The target is the protein component of ribonuclease P from Winkia, with the sequence: MVDPADFTTAIKGVRGATKQMVVHMSDQSDTSTLVGFIVPKKVFPHAVDRNLVKRRLRHLMASRLEQIEGRKVAIRVLPGIRGVSFHALEESLDLAIVKACKKVGQQ

The starting binder is a nanobody (VHH) of 123 residues: QLQLQESGPGLVKPSETLSLTCTVSGGSITNPNDSWGWIRQPPGKGLEWIGHISYSGIAYYNPSLENRVTISVDTSKNQFSLKLSSVTAADTAVYYCARYKDDIELNTLQMVRGQGTLVTVSS

A model of the two together, with the target as the first chain:
């Protein structure tokens, strides 16, 4: 299991946000890359819906880990993610990552 | 402890095929939670994902490279490989092999990479 401190480190870092999600990204680099996904019951009350969005986000991030290399990242979904297409989700994720990456080192 | 070591020629002629092998030690390439892949960093540029292959043999490639790239696994040698055909100077980069771990129970995805090997495409 990932240490709870890893999520704390990511959340204390910088943020890139869209209507669909917030990407939290640690400000300091590490030797490994880690991303975790936060899908609250308040956003998706049914487990099948939470598992679907988790699976979609894991799939999209599997080809994007180099963009966050060395970082601890937490991706929190927001209510605006409900009902969006896979393509819209992909665009939103890419935008949130770019926004977070631009903020690294500005603190 | 898992170790990833890249090997292969450091110099490749234009139009030829770049071929690299990653030797995995301290762990098995057949672990069902792991995928194996390649990333690269051209001089002065950021890291670029090339592709990865699951333990079941399903491969995913960067669309910009997919018609030139093949990733394959040799379970008997605990190795996986990269072939990139028709190379040009733009393919000069440090190439890294990587292990991707998808942990469904923890809802996390992790990547670790090797130390990298420079491949120069000489014109």

Residues are numbered sequentially along each chain, not by an antibody scheme. All structures and binding effects here are computed, and none has been measured.

The site combines a β-strand with a neighbouring helical surface. In the binder's CDR3, the backbones of N107, L109 and M111 hydrogen-bond to target F37, V35 and T33, much as paired strands do. CDR2 and framework side chains lie against target H59, A62, S63 and E66, while target K54, R58 and E69 offer charged partners. Each design is built on the best so far, called the template.

## Design 1: N107→D

Besides pairing with target F37, binder N107 uses its side chain to contact F37 and K54 and to hydrogen-bond to R58 and the F37 backbone. The N107→D variant shows poorer predicted binding. Aspartate keeps the pairing and forms a salt bridge with K54, but loses both original side-chain hydrogen bonds. Stripping water from a carboxylate here may cost more than the bridge repays.

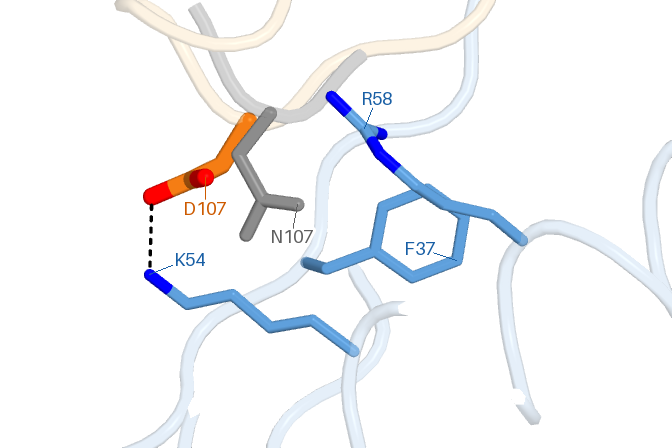
N107→D beside target F37, K54 and R58, with the old side chain gray, the new one orange and target residues blue. Each close-up shows one of several predicted models, with close polar atoms joined by dashes; only those that persist from model to model count as bonds in the text.

## Design 2: L106→I

Binder L106, in CDR3, rests on target M1 and V2. The predicted effect of L106→I on affinity is strongly detrimental. The complex cannot be modelled reliably, so there are no new contacts to inspect. Isoleucine is the same size as leucine but branches nearer the backbone, which may disturb the loop's shape.

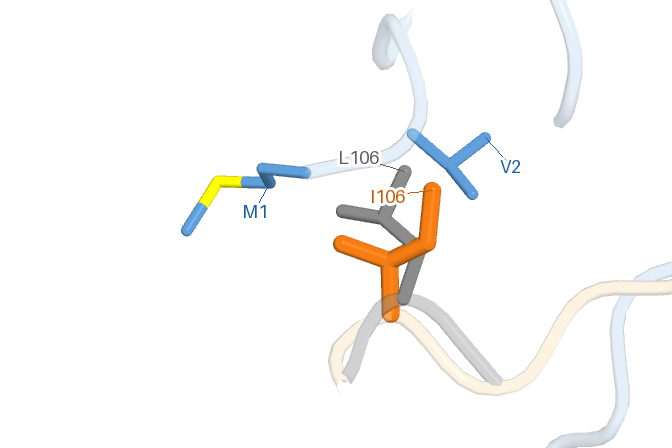
L106→I beside target M1 and V2.

## Design 3: Q110→Y

Binder Q110, within the paired stretch of CDR3, only grazes target S32, T33, L34 and L65. For this complex, Q110→Y is predicted to be a strongly affinity-reducing change. No dependable binding arrangement emerges. A bulky ring may fit poorly here, although glutamine's light contacts do not explain so large a loss.

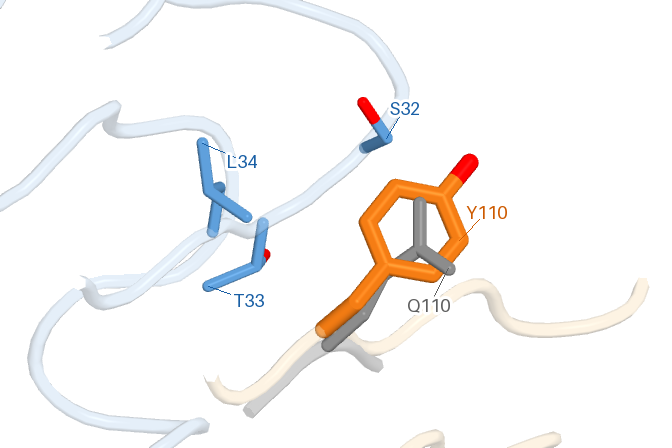
Q110→Y beside target S32, T33 and L34.

## Design 4: T108→W

Binder T108, also in CDR3, sits against target V2 and L34. With T108→W, predicted affinity is lower than the template's. The binder's placement becomes uncertain, perhaps because tryptophan needs more room than this spot beside the strand provides.

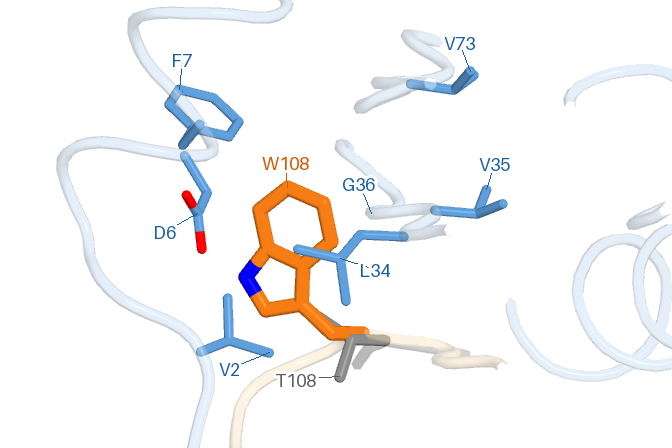
T108→W among target residues including V2, F7, L34 and G36.

## Design 5: S35→D + I104→E

Binder S35, in CDR1, has no lasting contact with the target, while I104, in CDR3, leans on target R58. If the binder undergoes S35→D + I104→E, the complex is expected to form far less readily. Without a trustworthy structure, this design alone cannot show which new negative charge does the harm.

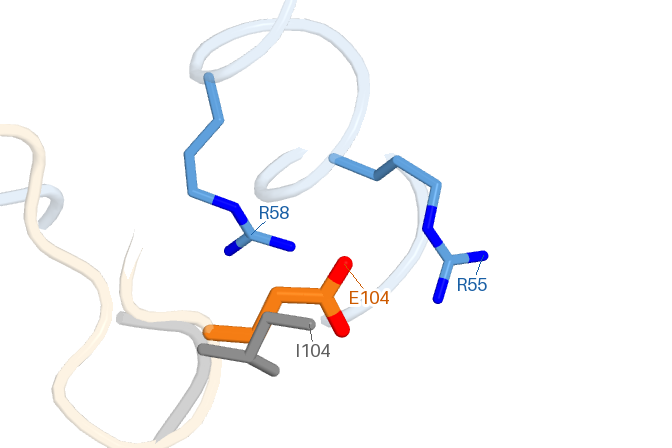
I104→E beside target R55 and R58.

## Design 6: Q110→V

This substitution replaces the binder glutamine that brushes target S32 to L34 and L65. The Q110→V variant shows much poorer predicted binding, and no reliable complex is found. Both a small and a large replacement fare badly, suggesting that glutamine's flexibility or amide group matters, possibly to the loop's own conformation.

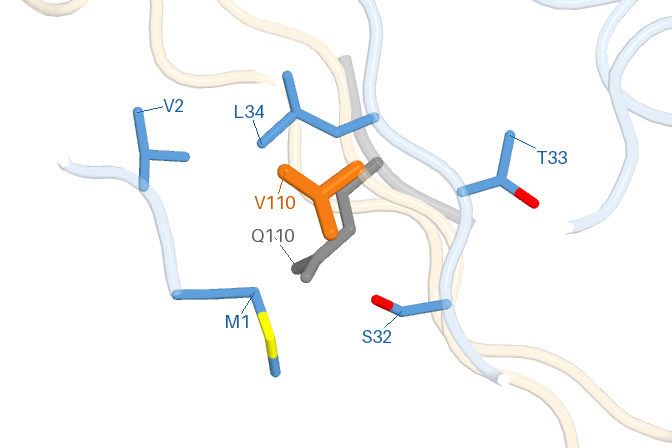
Q110→V beside target M1, V2, S32, T33 and L34.

## Design 7: H52→N + I104→E

Binder H52, in CDR2, touches target A62, and binder I104 touches target R58. Essentially no effect on affinity is expected from H52→N + I104→E, so the starting binder remains the template.

E104 adds a salt bridge to R58, whereas N52 loses A62 and binder L47, W49 and Y60 each give up a helix contact. Gains and losses may cancel. Since glutamate is tolerated here, S35→D becomes the likelier cause of the decline in design 5.

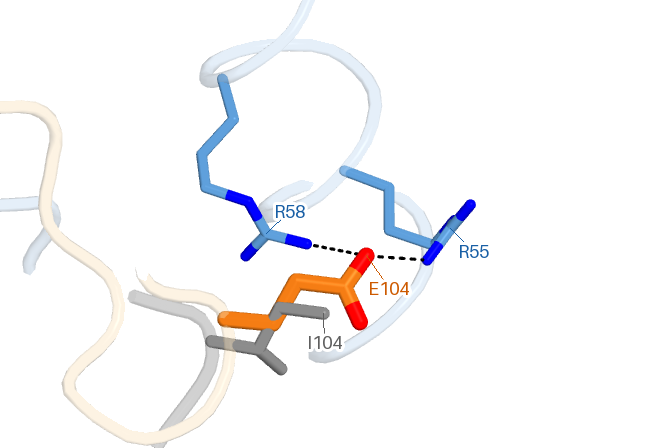
I104→E with target R55 and R58.

## Design 8: D102→R + N107→S

In CDR3, binder D102 forms a salt bridge with target R58, and N107 engages target F37, K54 and R58. Together, D102→R + N107→S make an affinity-enhancing change in the prediction, and both enter the template.

S107 keeps the backbone pairing with F37 and hydrogen-bonds to K54. R102 lies against R58 despite their like charges, and binder L109 now reaches R58 too. Arginines can stack their flat ends, so packing may offset the repulsion. Neither substitution is tested alone, so neither can take the credit.

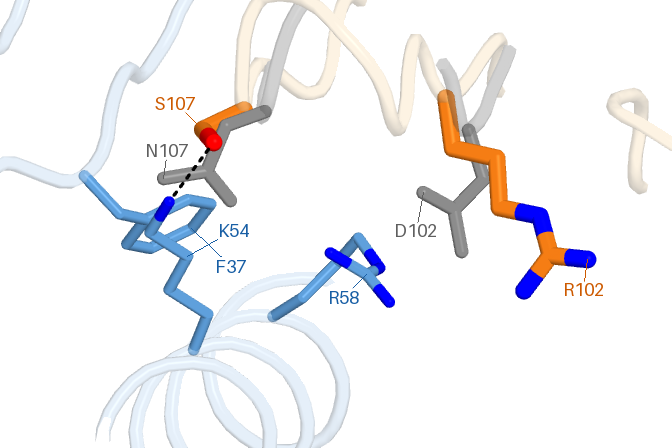
D102→R + N107→S beside target F37, K54 and R58.

## Design 9: S107→D

Binder S107 pairs with target F37 and hydrogen-bonds to K54. Relative to the template, S107→D has lower predicted affinity. Aspartate forms salt bridges with both K54 and R58, but the backbone bond to F37 disappears, and binder L109 loses its packing against target V35, R58 and M61. As in design 1, attractive charges do not seem to compensate for a poorer fit along the strand.

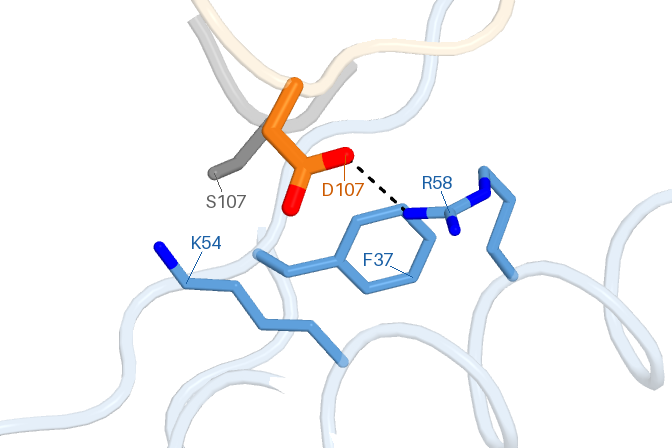
S107→D beside target F37, K54 and R58.

## Design 10: S35→F

Binder S35 still makes no persistent contact with the target. With S35→F, the complex is expected to form more readily, and this design becomes the template. The ring reaches target A62, and binder V112 picks up target S32. Alanine's small side chain leaves space above the helix, which phenylalanine probably fills with a nonpolar surface.

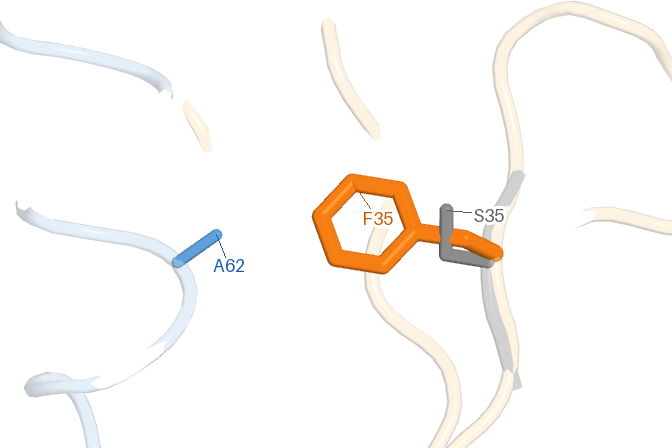
S35→F beside target A62.

## Design 11: S107→N + M111→K

Binder S107 contacts target F37 and K54, while M111 pairs with target T33 and lies against T33 and L65. The S107→N + M111→K variant shows poorer predicted binding.

Asparagine recovers its side-chain contacts with F37 but lacks serine's hydrogen bond to K54. Lysine keeps methionine's contacts and adds salt bridges to target E66 and E69. These contacts do not readily explain the decline. Partly burying lysine's charge may be costly, but either substitution could be responsible.

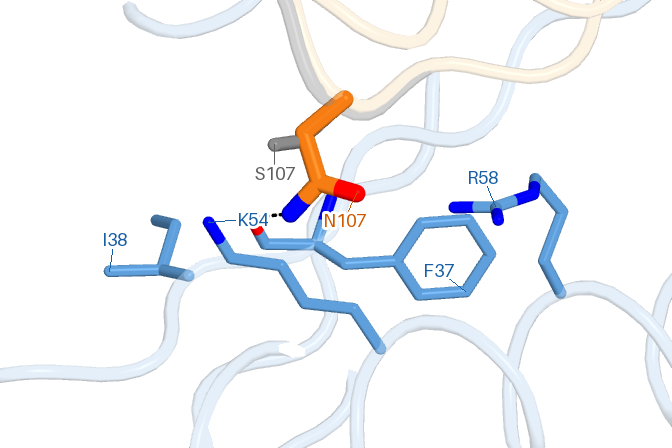
S107→N beside target F37, I38, K54 and R58.

## Design 12: M111→Y

Here binder M111, resting on target T33 and L65, changes alone. The predicted effect of M111→Y on affinity is beneficial, and the substitution joins the template. Tyrosine preserves those contacts and the backbone pairing, and also meets target E69 with both packing and a hydrogen bond. A nonpolar ring with a polar tip likely suits this boundary between a leucine and a glutamate.

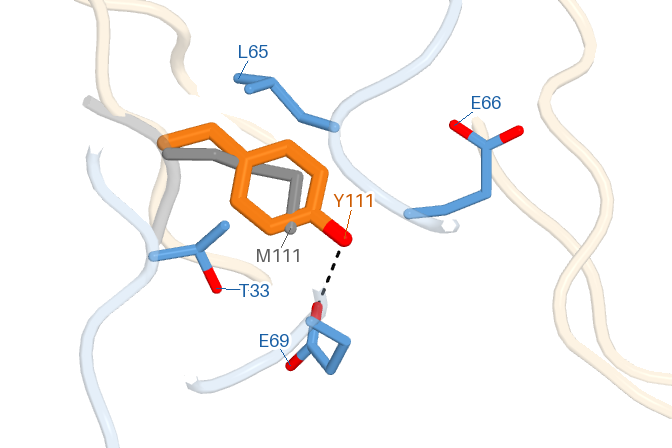
M111→Y beside target T33, L65, E66 and E69.

## Design 13: F35→L + Y111→M

Binder F35 covers target A62, and Y111 spans target T33, L65 and E69. In the modelled complex, F35→L + Y111→M is an affinity-reducing change. Leucine scarcely reaches A62, and methionine loses E69. Undoing the previous gain may be explanation enough, so leucine's own effect remains uncertain.

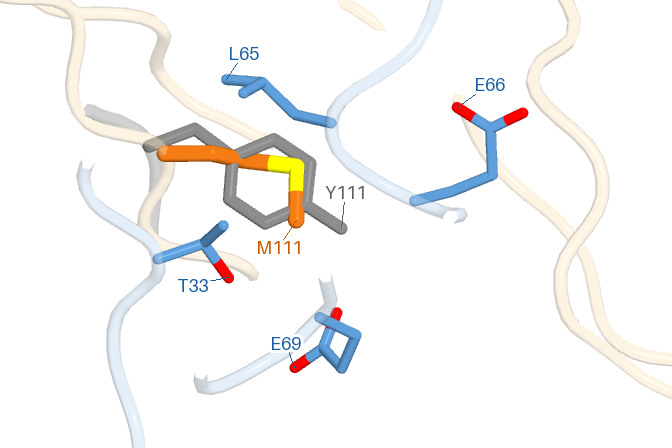
Y111→M beside target T33, L65, E66 and E69.

## Design 14: T108→Y

In this template, binder T108 nestles against target V2 and F7. Predicted affinity with T108→Y is far lower than the template's. Tyrosine retains V2 but loses F7. Taken with design 4, this suggests that the space suits a compact side chain better than an aromatic one.

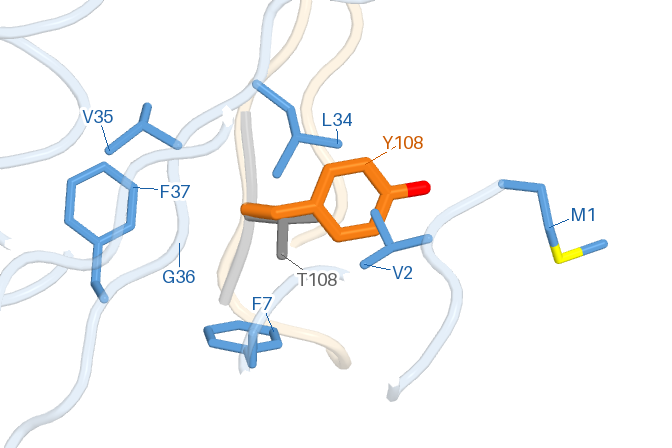
T108→Y among target residues including V2, F7, L34 and F37.

## Design 15: F35→Y

This substitution adds a hydroxyl to the binder ring resting on target A62. After F35→Y, the complex is expected to form far less readily. Tyrosine holds no stable contact with the target. Its hydroxyl may be unwelcome in a snug nonpolar space, which would also fit the suspected cost of aspartate here.

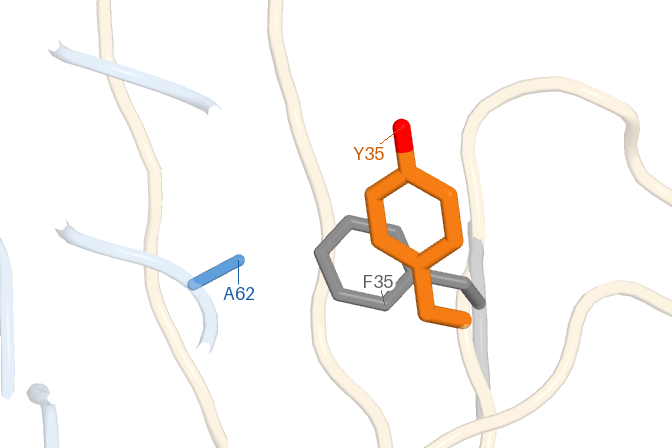
F35→Y beside target A62.

## Design 16: H52→Q + I104→N

Binder H52 lies against target A62, while I104 now only skims target R58. The H52→Q + I104→N variant shows much poorer predicted binding. No reliable structure is available to explain the loss or to divide it between the substitutions.

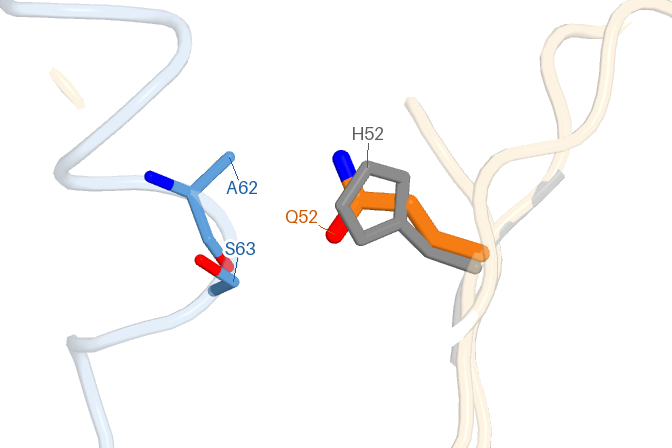
H52→Q beside target A62 and S63.

## The best design and what the target favors

Design 12 is the best overall. It carries S35→F + D102→R + N107→S + M111→Y and is predicted to bind far better than the starting nanobody.

Its sequence is: QLQLQESGPGLVKPSETLSLTCTVSGGSITNPNDFWGWIRQPPGKGLEWIGHISYSGIAYYNPSLENRVTISVDTSKNQFSLKLSSVTAADTAVYYCARYKRDIELSTLQYVRGQGTLVTVSS

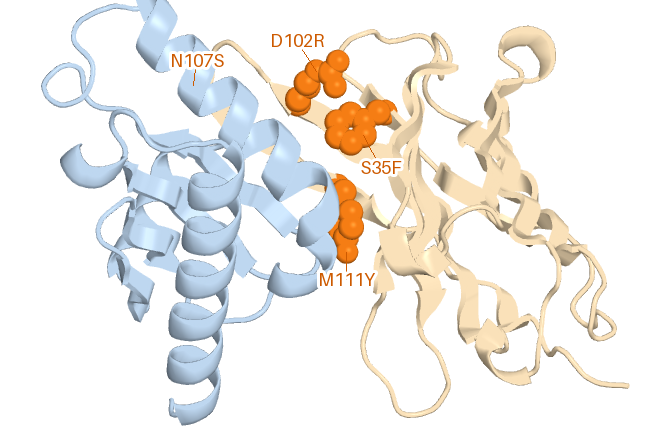
The whole final complex, with the target pale blue, the binder pale orange and side chains that differ from the start as orange spheres.

The predictions favor a CDR3 whose backbone at positions 107, 109 and 111 pairs with the target's strand, with L109 tucked between target V35 and the helix. Position 107 suits a small, neutral polar residue, with serine favored in combination with R102. Position 111 suits tyrosine, which reaches both target L65 and E69. Over target A62, the preferred residue at binder position 35 is phenylalanine. Binder I39, L47, W49, H52, Y60 and Y100 complete the helix contacts, and R113 forms a salt bridge with target E69.

The predictions also favor keeping binder L106, T108 and Q110. They argue against aspartate at 107, large rings at 108 and tyrosine at 35. Added salt bridges are a poor guide at this site, where preserving the strand pairing and extending close packing appear to count for more.